Designing an antibody Fv against a DUF951 domain-containing protein

The binder covered a surface of a DUF951 domain-containing protein from Bacillota made up of cysteine-bearing loops, neighbouring strands and a helix. Basic side chains lay there among prolines and other nonpolar residues.

Target: MKQEYTVGDIVETKKPHPCGSREWEITRTGADYKIKCQGCGRIVMLSYPDFIRRVKRITKKNGQA

Starting Fv: VH: EVQLVQSGAEVKKPGESLKISCKGSGYTSTDYFIGWVRQMPGEGLEWLGIIFVETSWTKYSPSFQGQVTISVDKSINTAYLHWSSLKASDTAMYFCARIDYDDDDDDGFTYKTDPWGQGTLVTVSS VL: EIQMTQSPSTLSASVGDRVTITCRASQSIDDYLAWYQQKPGKAPKLLIYKASTLQSGVPSRFSASGSGTEFTLTISGLQPDDFATYYCQQLYGGPWAFGQGTKVEIK

Backbone model:
Amino acid sequence: MKQEYTVGDIVETKKPHPCGSREWEITRTGADYKIKCQGCGRIVMLSYPDFIRRVKRITKKNGQA
Amino acid sequence: EVQLVQSGAEVKKPGESLKISCKGSGYTSTDYFIGWVRQMPGEGLEWLGIIFVETSWTKYSPSFQGQVTISVDKSINTAYLHWSSLKASDTAMYFCARIDYDDDDDDGFTYKTDPWGQGTLVTVSS
Amino acid sequence: EIQMTQSPSTLSASVGDRVTITCRASQSIDDYLAWYQQKPGKAPKLLIYKASTLQSGVPSRFSASGSGTEFTLTISGLQPDDFATYYCQQLYGGPWAFGQGTKVEIK
């Protein structure tokens, strides 16, 4: 079953950002993803394959009650 | 050409305040870090801390926490290192460096520290 | 915080020699490792980033390898311009740390 990623999801990456955080908010999906570091606020744009290689898991789904 | 130009050498006495600067040119983005590095006479390199220019998020090395203040004025691409009260042990060369993200790297979160400022010699003596 | 240990502290060599400098991290830093060259009174110069990637403009006689906790910098065919102090540095997490440096001297 495919894992679906939506804008507003928080994901954990396999490697830390140099600021020490591993958590990122997805701010754009599609052929290119934008993710925002939850530590320092840096926004990174990744191709979909690069995003998938880096993501370990979703830690919070957008719209989750 | 991306460059960092630091303020000139300083000769100060213990107890005086000091603010040295690191001005960037050749780019307009604020999406990068500036780090400050100390080199005491005849010694190696040690990070003081880093600042993310866009947000002013700052992290200090533990041994420098509370000893100096790192700040940035992103409107003029200038970072600062500030002492409220200098000590003789602050005598050192101070470098700034730009830490940038390599967007073209398929392996992800790659940072490199380039360029460096030319250094600012601070001498604190009675 | 992550500690970086370089060896040797000082290395004597001749022009044309092959030299190897080792850097060890106190915990895994994946490939978040850079190498720098510094000459007296000058800013450090980036040689290698991401453990093994050569910075643009750096001569190909410089190479590096490693990941995790053990890293090496190699200079194949030492030149007069290469007599300097070399530092490794981890970028895995803040605060970042340098090794204590390796001075490469004329034998």

All structures and changes in binding came from computation, and none was measured. Numbering is sequential along each chain; binder residues are marked heavy or light, and unmarked ones are the target's. Each mutant was built on the template, the best design so far, and compared with it.

1. Heavy Asp31Ser + heavy Tyr111Asn + light Tyr32Phe altered, respectively, a salt bridge to Arg42, a ring hydrogen-bonded to His17 and Arg42, and a ring hydrogen-bonded to the Pro16 backbone. The combined change was predicted to hurt binding and was dropped. No reliable pose emerged; the loss of polar contacts was a plausible cause.

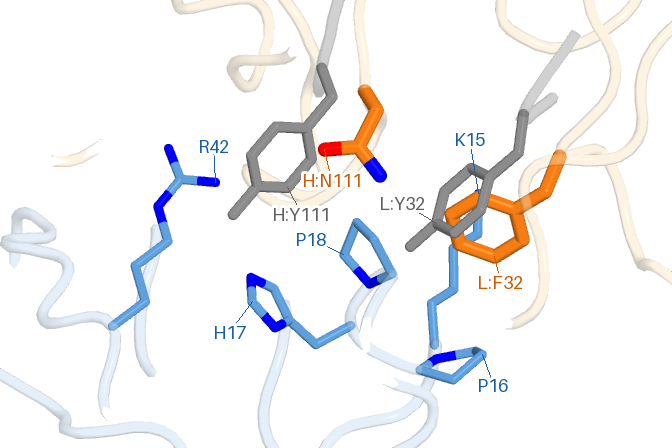
Heavy Tyr111Asn and light Tyr32Phe near Pro16, His17 and Arg42, with old side chains gray, new ones orange and target residues blue. Each close-up shows one of several predicted models, with close polar atoms joined by dashes; a bond that most other predictions lack is treated as absent in the text.

2. In heavy Asp103Ser + heavy Gly108Ala + light Tyr92Arg, the aspartate had lacked a steady partner, the glycine had grazed Arg54, and the tyrosine had rested on Pro16 while hydrogen-bonding to Arg22. All told, the mutant was modelled to bind more weakly and was set aside. Its placement was uncertain, but the new arginine may have repelled Arg22.

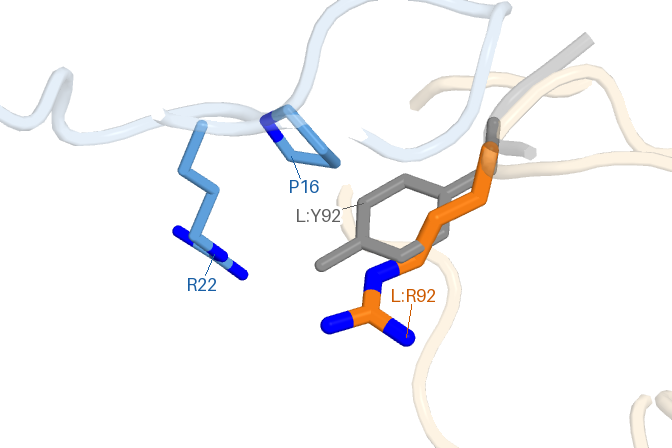
Light Tyr92Arg beside Pro16 and Arg22.

3. Heavy Asp107Tyr + heavy Gly108Arg enlarged two CDR-H3 residues that only brushed Arg54. Applied to the template, the pair disfavored predicted binding and was not kept. The new contacts could not be assigned, though extra bulk and a more positive loop probably suited the basic helix poorly.

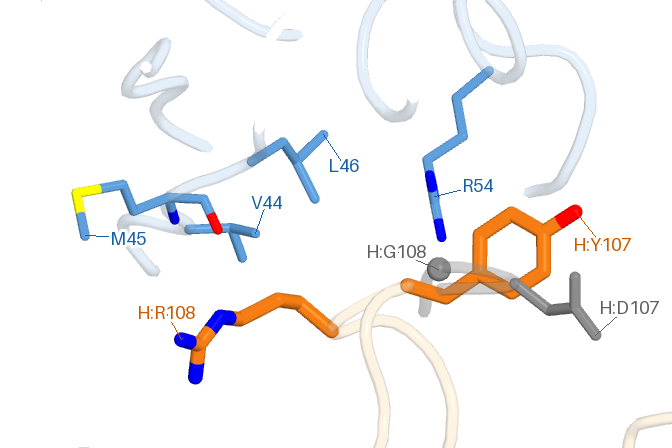
Heavy Asp107Tyr + heavy Gly108Arg laid onto the template's pose, near Val44, Leu46 and Arg54.

4. Heavy Phe33Tyr added a hydroxyl to a CDR-H1 ring lying against His17 and Cys40. The model indicated that, if this change were made, binding would probably be compromised, so the template stood. The hydroxyl perhaps fitted badly among this template's side chains, but there was no trustworthy pose to check.

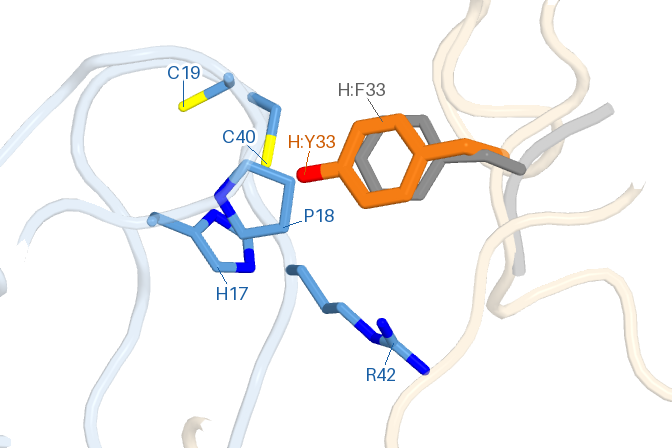
Heavy Phe33Tyr near His17, Pro18 and Cys40.

5. Heavy Asp31Ile + heavy Phe52Asn + light Asp31Glu replaced a salt bridge and a ring contact at Arg42, and lengthened the acid paired with Lys15. Carrying these changes, the Fv was expected to be a weaker binder than the template and was discarded. Its geometry stayed unresolved; depriving Arg42 of partners was a likely cost.

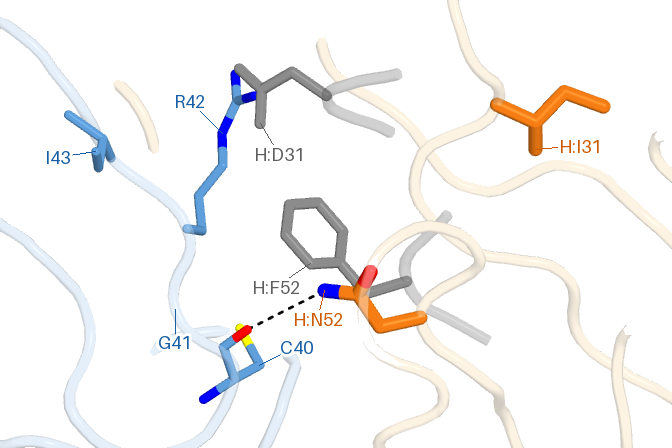
Heavy Phe52Asn and heavy Asp31Ile around Cys40, Gly41 and Arg42.

6. Heavy Phe52Leu + light Asp30Pro changed a CDR-H2 ring on Arg42 and a CDR-L1 residue against Lys15. The double change hurt computed binding and went no further. No dependable pose resulted. Leucine lacks an aromatic face for arginine, and proline may have distorted its loop.

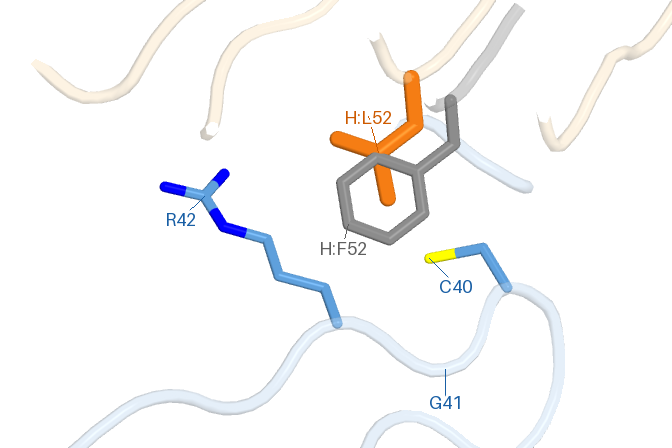
Heavy Phe52Leu next to Cys40, Gly41 and Arg42.

7. Heavy Phe33Arg + heavy Tyr101Ser + heavy Gly108Pro removed the ring on His17 and Cys40, another ring on Arg42, and the glycine skimming Arg54. All told, this mutant was predicted to bind far more weakly and was rejected. It could not be placed with confidence. Losing both rings while adding positive charge near a basic surface could explain the drop.

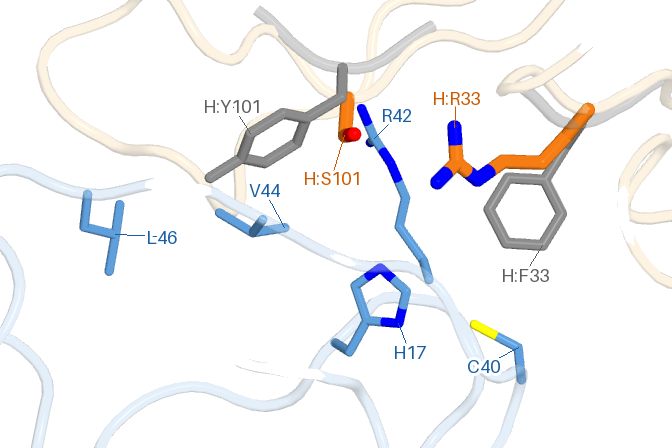
Heavy Phe33Arg and heavy Tyr101Ser laid onto the template's pose, near His17, Cys40 and Arg42.

8. Heavy Tyr101Asp + heavy Asp106Glu exchanged the CDR-H3 ring on Arg42 and an acid lying close to the like-charged Asp50. Applied to the template, these changes were computed to disfavor binding, leaving the starting design in place. The pose was unclear, but glutamate presumably preserved the repulsion while aspartate gave up nonpolar packing.

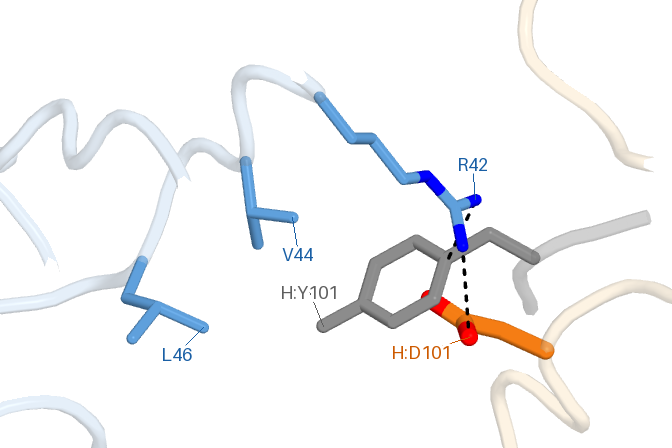
Heavy Tyr101Asp near Arg42, Val44 and Leu46.

9. Heavy Tyr101Ile + heavy Asp106Arg changed the same neighbours of Arg42 and Asp50. If both changes were made, the prediction ran, binding would probably be improved, and this mutant became the template. The isoleucine lay against Pro18 and Arg42, and the arginine met Arg53 through packing and a backbone hydrogen bond, although heavy Phe109 left Thr13. Nonpolar contact and relief of the Asp50 repulsion may both have contributed.

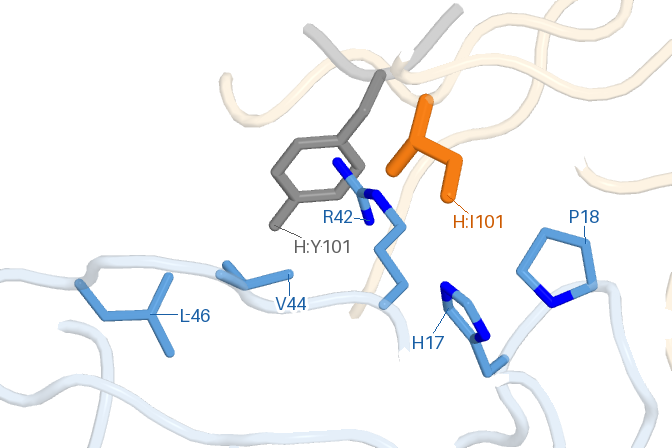
Heavy Tyr101Ile among His17, Pro18 and Arg42.

10. Heavy Arg106Gly + heavy Phe109Trp removed the new side chain on Arg53 and enlarged a ring touching His17, Trp24, Val44 and Arg54. Carrying both, the Fv was predicted to be a stronger binder than the template and replaced it. The tryptophan spanned Thr13, Pro16, His17, Trp24 and Arg54, and the glycine backbone hydrogen-bonded to Arg54. Heavy Asp107 settled against Arg53, while light Asp30 eased off Lys15. A broader ring, a more pliable loop or both probably helped.

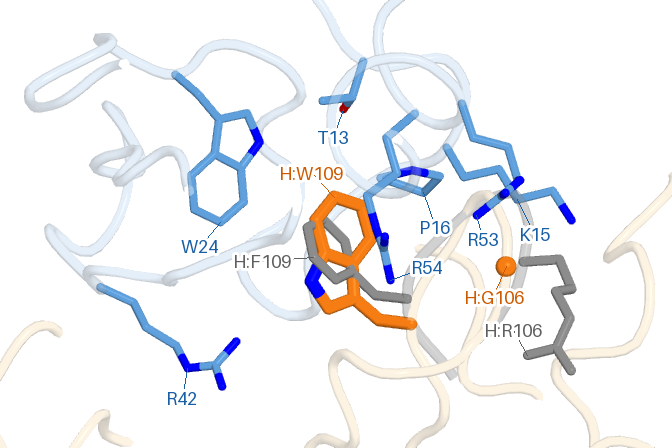
Heavy Phe109Trp + heavy Arg106Gly with Thr13, Pro16, Trp24, Arg53 and Arg54.

11. Heavy Glu54Gly + light Trp96Tyr changed a CDR-H2 acid with no lasting target contact and a CDR-L3 ring on Pro18. The paired change was about neutral for modelled binding and was not adopted. The tyrosine stayed on Pro18 and hydrogen-bonded to its backbone, while the glycine found no partner. The new bond may only have offset the smaller ring.

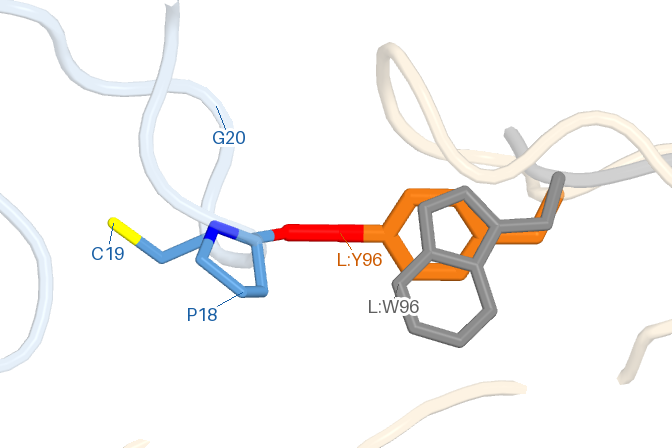
Light Trp96Tyr beside Pro18, Cys19 and Gly20.

12. Heavy Ile50Asn + light Asp30Phe + light Tyr32Asp replaced residues that grazed Pro18, grazed Lys15 and lay against Lys15, respectively. All told, the mutant was expected to bind far more weakly, and the template stayed. Light Asp32 and light Asp31 both formed salt bridges with Lys15, but heavy Asp107 lost its own. The new ion pairs apparently could not repay that loss, the missing tyrosine ring or a polar residue at heavy 50.

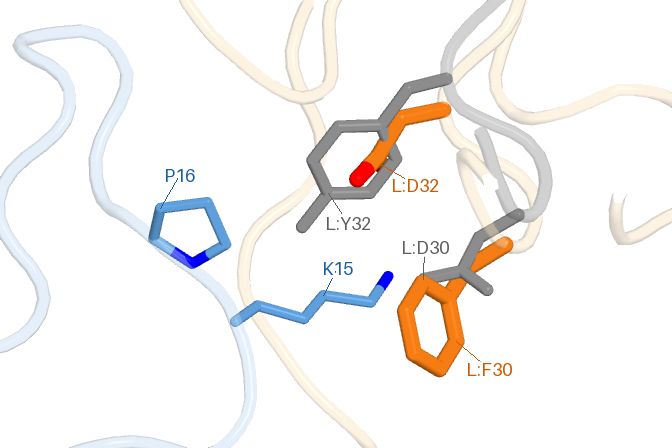
Light Tyr32Asp and light Asp30Phe near Lys15 and Pro16.

13. Heavy Phe33Tyr + heavy Tyr111Phe + light Trp96Tyr changed three rings around Pro18. The first had also touched His17 and Cys40; the second had touched His17 and hydrogen-bonded to the Pro16 backbone. Applied to the template, the set favored predicted binding and was carried forward. Heavy Tyr33 rested on Cys40, heavy Phe111 rested on Pro18, and light Tyr96 hydrogen-bonded to the Pro18 backbone. Heavy Ile101 gained His17 and traded packing on Arg42 for a backbone hydrogen bond, heavy Asp103 reached Leu46, and heavy Asp31 lost its salt bridge. Since heavy Phe33Tyr had fared worse alone, its effect probably depended on the surrounding rings or the altered CDR-H3.

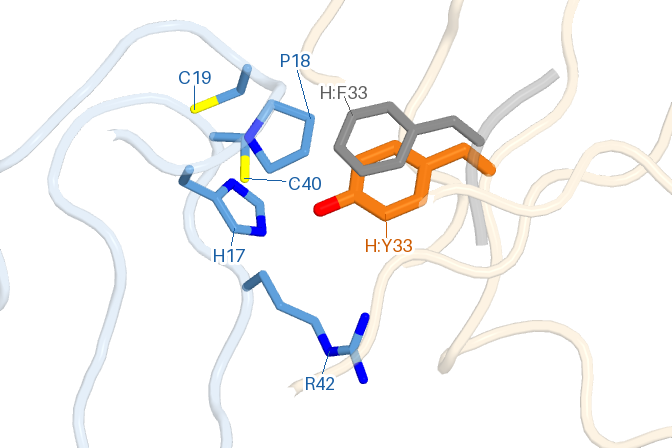
Heavy Phe33Tyr with His17, Pro18, Cys40 and Arg42.

14. Heavy Phe52Asp + heavy Trp57Phe + light Tyr32Met changed a ring on Gly41 and Arg42, one covering Cys19 and Cys40, and one hydrogen-bonded to the Pro16 backbone. Were these changes made, binding would probably be severely compromised, according to the model, so they were left out. No convincing pose was found, but reduced aromatic cover of both target loops was a likely reason.

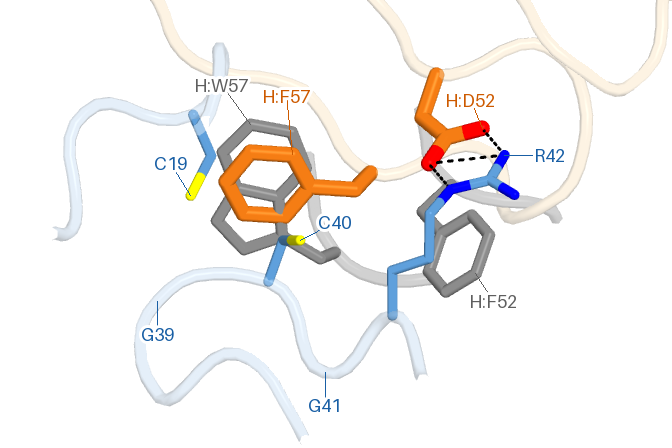
Heavy Trp57Phe and heavy Phe52Asp near Cys19, Cys40, Gly41 and Arg42.

15. Heavy Glu54Gly, now alone, removed an acid with no steady hold on the target. Carrying it, the Fv was computed to be a stronger binder than the template, and the change was kept. The glycine had no stable partner either, so contacts did not explain the gain. Its neutral showing alongside light Trp96Tyr in mutant 11 suggested that context mattered.

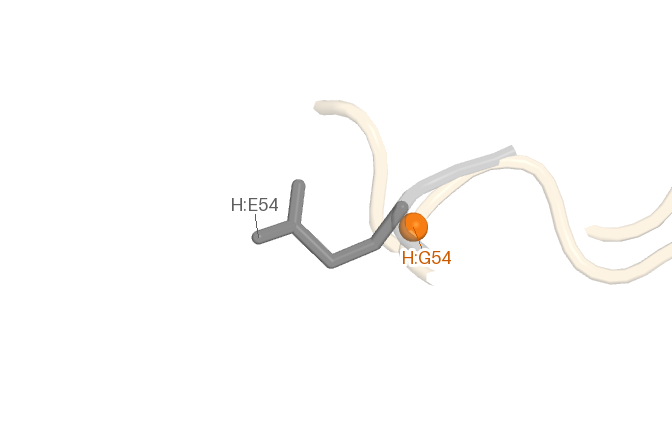
Heavy Glu54Gly, with no target residue near enough to draw.

Mutant 15 was the best design, with far better predicted binding than the start. It carried heavy Phe33Tyr + Glu54Gly + Tyr101Ile + Asp106Gly + Phe109Trp + Tyr111Phe, together with light Trp96Tyr.

Final Fv: VH: EVQLVQSGAEVKKPGESLKISCKGSGYTSTDYYIGWVRQMPGEGLEWLGIIFVGTSWTKYSPSFQGQVTISVDKSINTAYLHWSSLKASDTAMYFCARIDIDDDDGDGWTFKTDPWGQGTLVTVSS VL: EIQMTQSPSTLSASVGDRVTITCRASQSIDDYLAWYQQKPGKAPKLLIYKASTLQSGVPSRFSASGSGTEFTLTISGLQPDDFATYYCQQLYGGPYAFGQGTKVEIK

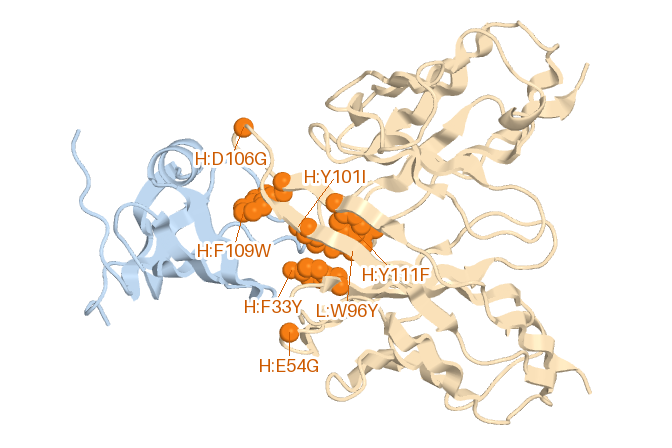
The final complex, with the target pale blue, the binder pale orange and side chains that differ from the start as orange spheres.

The predictions favored aromatic cover of the target's loops and the adjoining strand: heavy Tyr33 and heavy Trp57 at the cysteines, heavy Phe52 on Arg42, and heavy Phe111 on Pro18. Light Tyr32, Tyr92 and Tyr96 combined proline packing with hydrogen bonds. In CDR-H3, the preferred designs had nonpolar isoleucine at heavy 101, broad tryptophan at heavy 109, and glycines at heavy 106 and 108 whose backbones bonded to the helix. Acids at heavy 102, 104 and 107 paired with Arg42, Arg54 and Lys15, and glycine was favored at heavy 54 without direct contact.

The predictions argued against giving up the rings at heavy 33 and 52 or light 32 and 92, putting small polar residues at heavy 101 or 111, replacing heavy Gly108, or keeping an acid at heavy 106 beside Asp50. Most of these preferences were inferred from grouped changes, so they were less certain for any single position.